# Reading a minibinder's interface, mutant by mutant

The target is an AbrB/MazE/SpoVT family DNA-binding domain-containing protein from Bacteroidales.

Target sequence: MIKLLEHTRRPDITFCRNGRIYITARVARLLSLRPGDALNIAVSNGEYLLHAIHLHNAIGRHEAQCFPTKKGRGNNLSANSVRLCRALLNSVGVTADRASYMIGEAFVQDSVTYVPIITLHPL

Starting minibinder: SPELLRIIRRFFFMSLSDDQFNRYAEKEEAVEALLERYAEDEEGAAAFYAQMGITLAEGLEAYRRSEEDGEPEEVDEAVQRALDRLLDQ

Predicted structure:
């Protein structure tokens, strides 16, 4: 039986219990996230759906505002929200300090783009 | 001011060490309320940056640089000490 020497799959998004969120350029592009925008999560029919809150809307103290990461990392973003990270991790039943996920197919509803998080198969 | 809050939060998070980040998470509500009070106007924002040993103008420039250059590789010791004091409140 042929097996991979190493697993090279990279996550699309990572949530840390201390509030750090790592967002790949792929997710940022799908959501049209820019620095200053906030990342949020909606729940519908048992799915966890990423969506963006754009800068021109008011941004509260607990929202996951997105910012560039280190220089040369393309359009990867980071964000910070203890409330969002803990709400997600607790809702999906993760007790570890972090979880990383792949995303599903983006869709548009009521002029909002949603990107599902594949929570049943954490990386 | 939503703009000042965004700017102050960016400076705060990009300056935290890993240990300080975990401490922030344990006190998140109180710390965020404090940052929001500093962010009410430019006088409050100046007071926030003064505790870090820099002017409001320097804080705004740090924000502009972070949008192009990302997070700094090193954080000033004075800033680290000020963050410790803020987290100990």

All structures and changes in binding described here are computed predictions rather than measurements.

## 1. F21T and E29D

The reference, meaning the best design so far, is initially the starting binder. Its Phe21, in helix 2, rests against target Asn18, Arg20 and Asn80, while its Glu29, in helix 3, forms a salt bridge with target Arg83. Do F21T and E29D strengthen the binder's hold on the target?

Yes, they strengthen predicted binding, and this mutant becomes the reference. Thr21 keeps the Asn18 contact, Asp29 pairs with target Arg61, and binder Phe13 gains contact with target Phe67 and a hydrogen bond from its own backbone to Arg20. Binder Asp18 loses its salt bridge to Arg20. The smaller threonine may let helix 1 settle closer, but neither replacement can be credited alone.

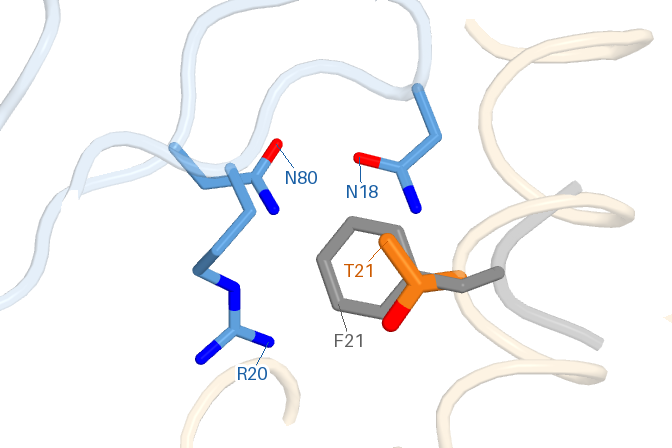
F21T, with the old side chain in gray, the new one in orange, and target Asn18, Arg20 and Asn80 in blue. The close-ups each come from a single predicted structure, whose polar contacts are dashed; the discussion ignores those that don't recur across predictions.

## 2. A25N

Binder Ala25, in helix 2, touches target Asn18. Does the A25N mutant enhance binding?

No, it reduces predicted binding. Asn25 hydrogen-bonds to target Asn80 and the Asn18 backbone, and meets target Val82. However, binder Arg6 shifts away from target Ile59 and Gln65, and binder Arg10 leaves target Phe67. Accommodating the larger side chain may cost more along helix 1 than the new bonds return.

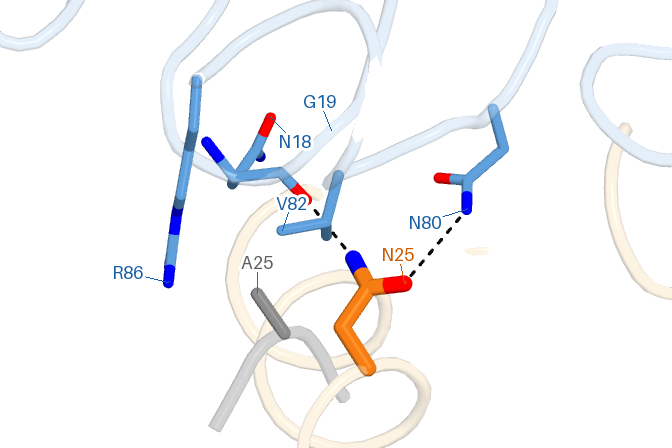
A25N among target Asn18, Gly19, Asn80, Val82 and Arg86.

## 3. Y24N and D69P

Binder Tyr24, in helix 2, lies against target Val82, and binder Asp69, in helix 5, grazes target Lys71. Do Y24N and D69P weaken binding?

Yes, predicted binding falls sharply, and no reliable bound arrangement emerges. Asparagine removes an aromatic surface from a hydrophobic contact, while proline tends to disrupt helices. Either or both could be responsible.

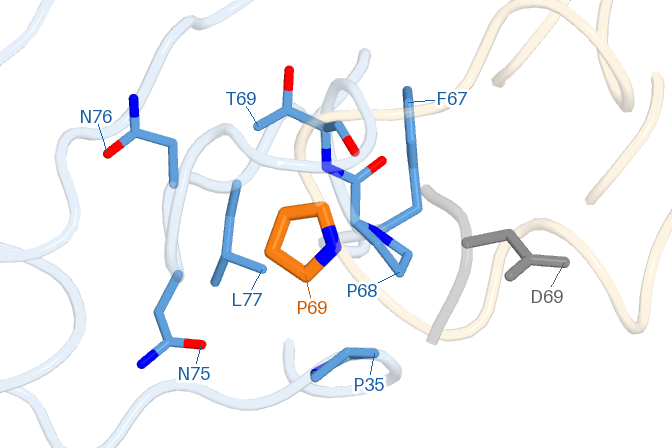
D69P laid onto the reference pose, with target residues including Pro35, Phe67, Pro68 and Thr69.

## 4. T21R

Binder Thr21 sits against target Asn18. Is the T21R mutant a stronger or weaker binder than the reference?

Much weaker, by prediction. Arg21 touches Asn18 and target Arg20, bringing like charges together. The binder shifts, and its Phe13 backbone loses the hydrogen bond to Arg20. Repulsion and added bulk are the likely causes.

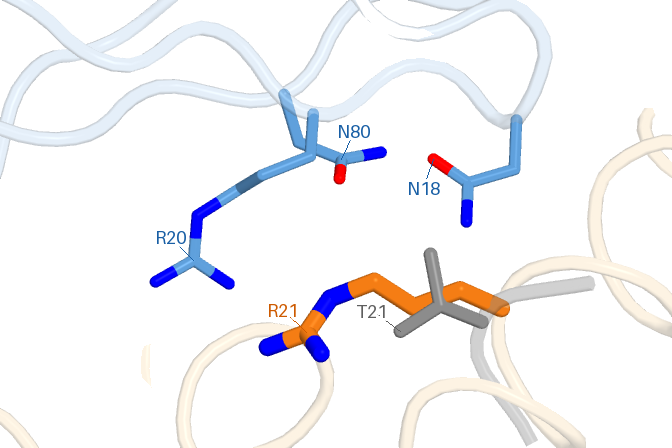
T21R beside target Asn18, Arg20 and Asn80.

## 5. T21R and D69G

In the reference, Thr21 contacts target Asn18, and Asp69 only brushes target Lys71. Does combining T21R with D69G strengthen the binder's grip?

No, predicted binding gets far weaker, and the binder cannot be placed with confidence. Glycine may loosen helix 5, but T21R is already very damaging alone, so this mutant says little about position 69.

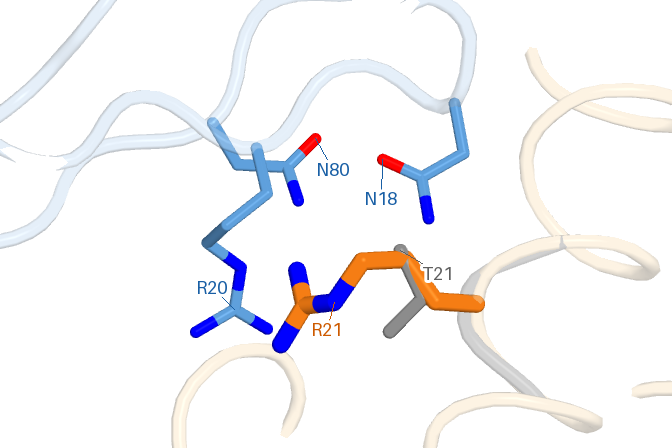
T21R laid onto the reference pose, with target Asn18, Arg20 and Asn80.

## 6. S66M

Binder Ser66, in helix 5, makes glancing contact with target Pro68. Does the S66M mutant enhance binding?

No, computed binding is reduced. Met66 still only skims Pro68, so its longer hydrophobic side chain finds no new partner. Elsewhere, binder Arg6 leaves target Ile59, and binder Asp29 loses its salt bridge to target Arg61. The local contacts do not explain the decline.

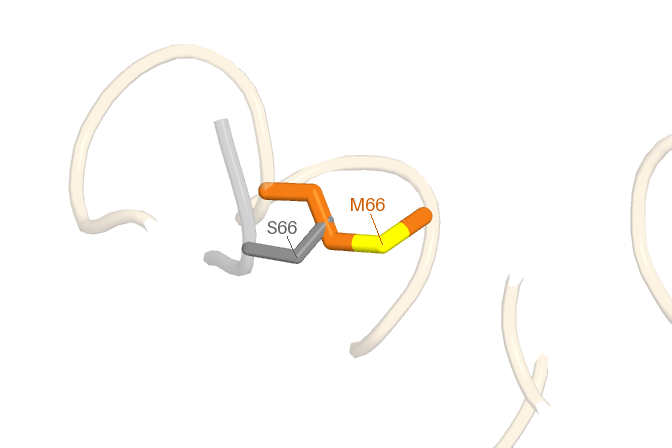
S66M, with no target residue close enough to be drawn.

## 7. A25Q

The methyl group of binder Ala25 lies against target Asn18. Does A25Q weaken binding?

Yes, the predicted loss is large. There is no trustworthy pose from which to read contacts. Since asparagine also hurts here and the longer glutamine hurts more, the position probably has room only for a small side chain.

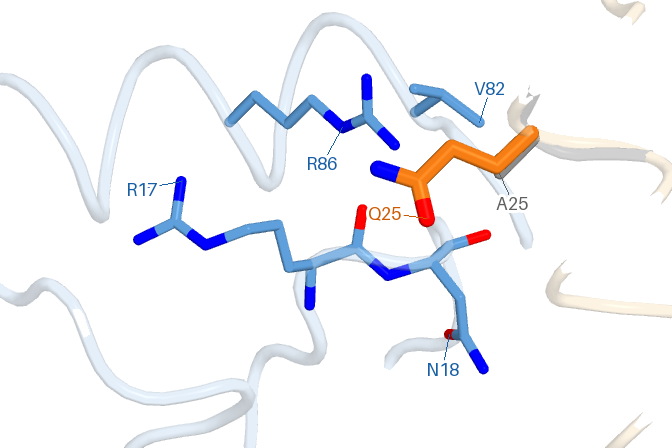
A25Q laid onto the reference pose, with target Arg17, Asn18, Val82 and Arg86.

## 8. E67R

Binder Glu67, in helix 5, leans on target Pro35. Is the E67R mutant a stronger or weaker binder than the reference?

Weaker, as modelled. Arg67 only grazes target Pro35 and Leu55. Binder Pro72 gains contact with target Thr69 and Lys70, but binder Arg6 leaves target Ile59, and the salt bridge from binder Glu36 to target Arg61 disappears. A long, positively charged side chain may be a poor match for the nonpolar patch beside position 67.

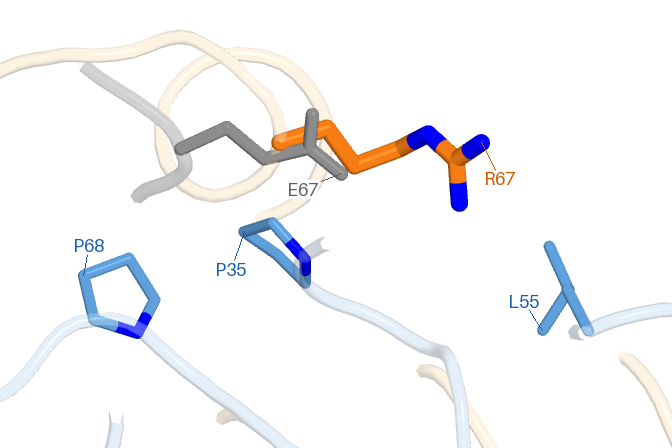
E67R with target Pro35, Leu55 and Pro68.

## 9. F13Q

Binder Phe13, in helix 1, nestles against target Phe67 and Asn80, and its backbone hydrogen-bonds to target Arg20. Does F13Q strengthen the binder's hold?

No, binding is expected to get weaker. Gln13 keeps the same partners, although binder Tyr24 moves from target Val82 to Asn80 and binder Arg6 loses its packing against target Gln65. A polar amide probably complements Phe67 less well than an aromatic ring does, even with the same neighbors.

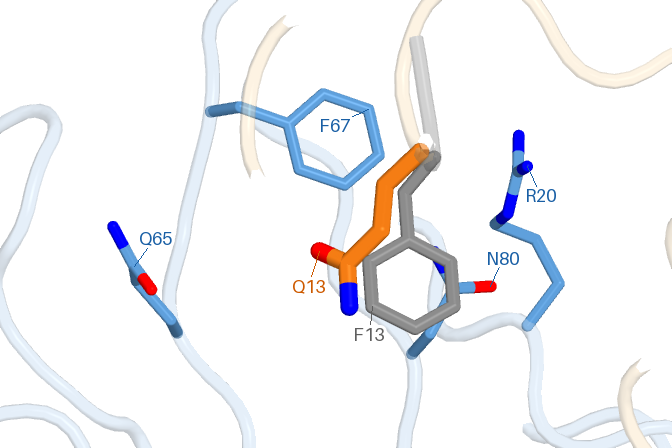
F13Q among target Arg20, Gln65, Phe67 and Asn80.

## 10. R10M

Binder Arg10, in helix 1, lies against target Phe67. Does the R10M mutant enhance binding?

Yes, it enhances predicted binding, and R10M joins F21T and E29D in the reference. Met10 contacts target Pro35. Binder Arg9 and the backbone of binder Arg6 gain hydrogen bonds to target Gln65, although binder Asp29 loses its bridge to target Arg61. Flexible, uncharged methionine plausibly suits the hydrophobic surface around Pro35 and Phe67 better than arginine.

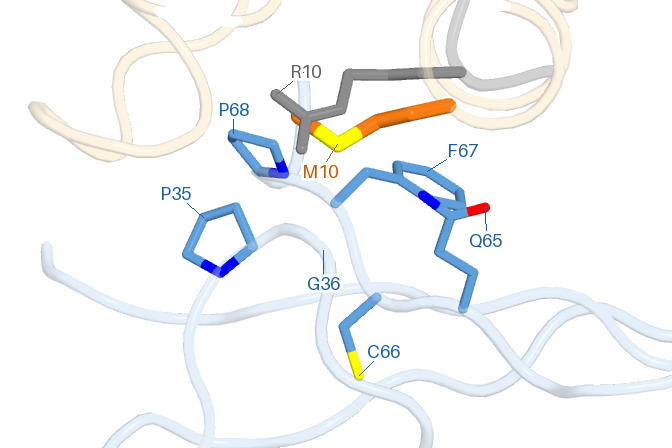
R10M with target Pro35, Gly36, Gln65, Cys66, Phe67 and Pro68.

## 11. R6I and T21F

Binder Arg6, in helix 1, touches target His56 and Ile59, hydrogen-bonds to the His56 backbone, and bonds through its own backbone to target Gln65. Binder Thr21 now contacts target Asn18 and Arg20, hydrogen-bonding to the latter. Do R6I and T21F weaken binding?

Yes, greatly, according to the prediction. Ile6 scarcely reaches target Asn57 and Gln65. Phe21 rests on target Arg20 and Asn80, and binder Phe13 loses its backbone bond to Arg20, an arrangement resembling the starting design. Lost reach at position 6 and restored bulk at 21 may both contribute.

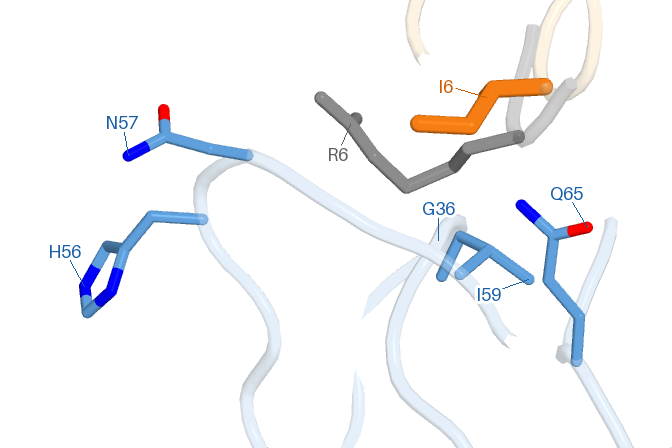
R6I with target Gly36, His56, Asn57, Ile59 and Gln65.

## 12. R9Q

Binder Arg9, in helix 1, hydrogen-bonds to target Gln65 and to the backbone of target Gly60, Arg61 and Glu63. Is the R9Q mutant a stronger or weaker binder than the reference?

Far weaker, as computed. Gln9 makes only faint contact with target Arg61, His62 and Gln65, and binder Glu28 loses its hydrogen bond to His62. Arginine's guanidinium group can engage several backbone carbonyls at once, and the shorter, neutral glutamine probably cannot hold this loop in the same way.

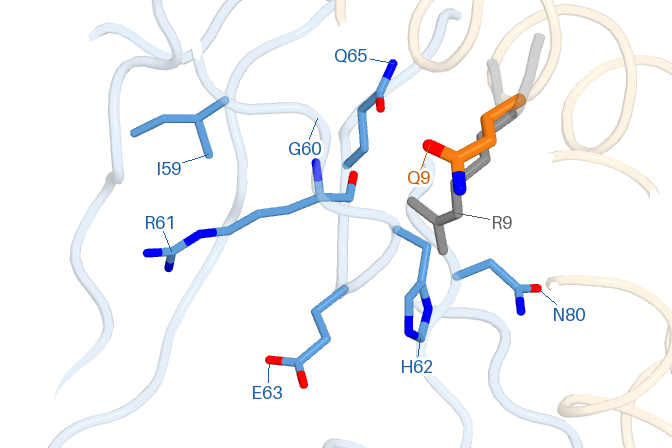
R9Q with target residues including Gly60, Arg61, His62, Glu63 and Gln65.

## 13. R6E

Binder Arg6 lies along target His56 and Ile59, with hydrogen bonds to the His56 backbone and, from its own backbone, to target Gln65. Does R6E strengthen the binder's hold?

No, predicted binding becomes much weaker. Glu6 still touches and hydrogen-bonds to His56, but the Ile59 and Gln65 interactions vanish, as does binder Arg9's bond to Gln65. Taken with the mutant containing R6I, this suggests that arginine's reach and hydrogen-bond donors matter here.

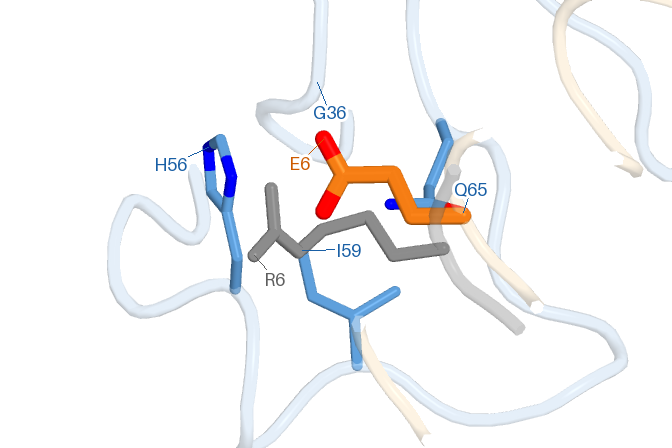
R6E with target Gly36, His56, Ile59 and Gln65.

## 14. E71Q

Binder Glu71, in a loop, lightly brushes target Pro68. Does the E71Q mutant enhance binding?

No, modelled binding is essentially unaltered, so the reference keeps Glu71. Gln71 contacts target Thr69 and Lys70 and forms backbone-to-backbone hydrogen bonds with target Thr69 and Lys71. Meanwhile, packing is lost between binder Thr21 and target Arg20, and between binder Pro72 and Pro68. The gains and losses may cancel.

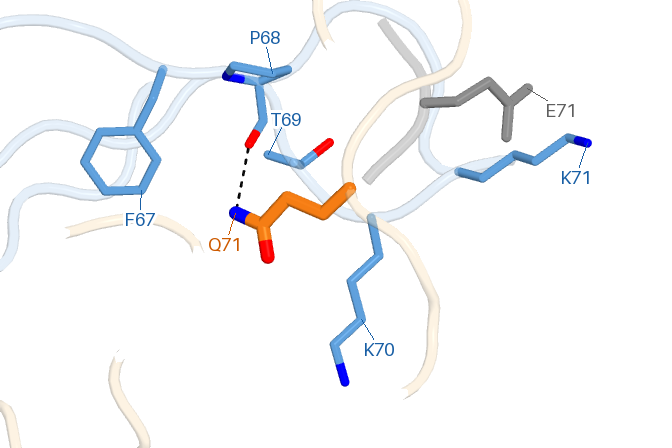
E71Q, with the reference binder laid onto the new pose beside target Phe67, Pro68, Thr69, Lys70 and Lys71.

## 15. E28R and A62Y

Binder Glu28, in helix 3, touches target His62 and Val82 and hydrogen-bonds to that histidine. Binder Ala62, in helix 5, has no consistent target contact. Do E28R and A62Y weaken binding?

Yes, they are predicted to. Arg28 keeps Val82 but loses His62 and approaches the like charge of target Arg86, while binder Tyr24 slips off Val82. Binder Tyr62 finds no lasting partner on the target. Repulsion and the lost hydrogen bond are plausible causes, though an effect of A62Y cannot be excluded.

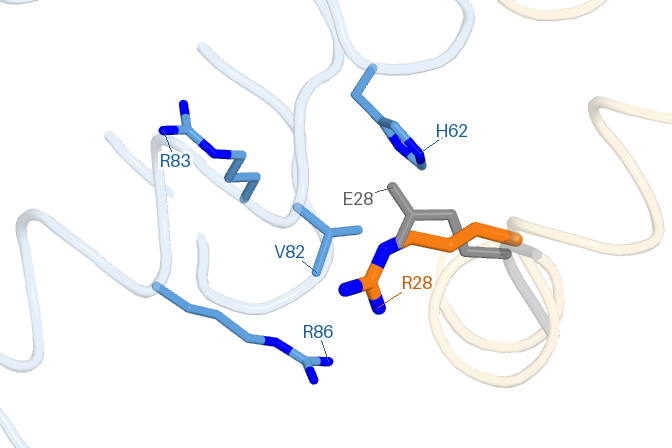
E28R with target His62, Val82, Arg83 and Arg86.

## 16. E67V

In the current reference, the backbone of binder Glu67 hydrogen-bonds to target Arg34. Is the E67V mutant a stronger or weaker binder than the reference?

Stronger, by prediction, and E67V is carried forward. Val67 only skims target Pro35 and Leu55. Binder Met10 moves from Pro35 onto target Gln65 and Phe67, while binder Arg9 loses its bond to Gln65. A compact nonpolar residue may suit this patch better than glutamate or arginine, but its contacts are so light that the benefit could be indirect.

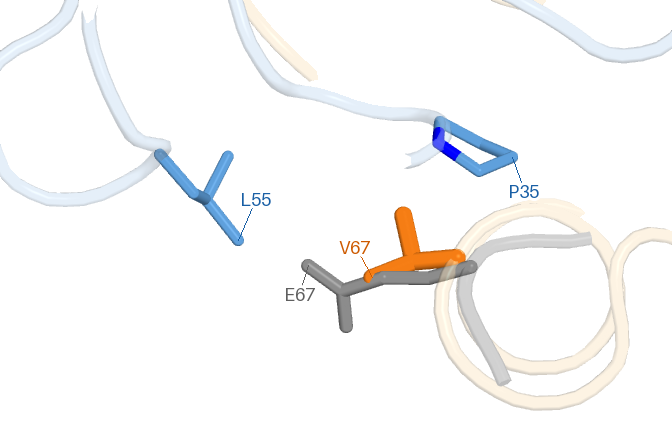
E67V beside target Pro35 and Leu55.

## What this target wants from a binder

The best design overall carries R10M, F21T, E29D and E67V. It has a confidently modelled interface and is predicted to bind far better than the starting binder.

Final sequence: SPELLRIIRMFFFMSLSDDQTNRYAEKEDAVEALLERYAEDEEGAAAFYAQMGITLAEGLEAYRRSVEDGEPEEVDEAVQRALDRLLDQ

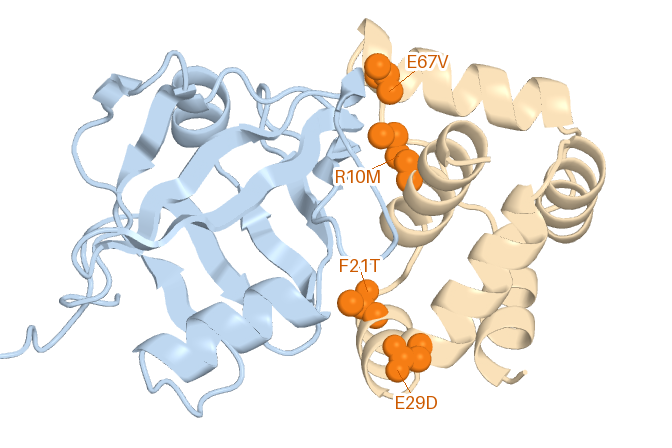
The whole final complex, with the target in pale blue, the binder in pale orange, and side chains that differ from the start as orange spheres.

The predictions favor an interface anchored by binder helix 1. Arginine is preferred at position 9, where it engages the target's loop backbone around Arg61, and at position 6. Facing target Phe67, hydrophobic side chains fare better: methionine at 10 and phenylalanine at 13.

In helix 2, the predictions favor small residues near target Asn18 and Arg20, namely threonine at 21 and alanine at 25. Binder Tyr24 and Glu28 cover target Val82 and seem worth keeping, though neither is tested alone. The same caution applies to binder Asp29, whose salt bridge does not persist. Binder Glu32 and Glu36 meet target Arg61 but are never varied. At position 67, valine outperforms both charged alternatives.

The changes to avoid, on these predictions, are added bulk at binder positions 21, 25 and 66, shorter side chains in place of binder Arg6 or Arg9, and positive charge beside target Arg20 or, less certainly, target Arg86.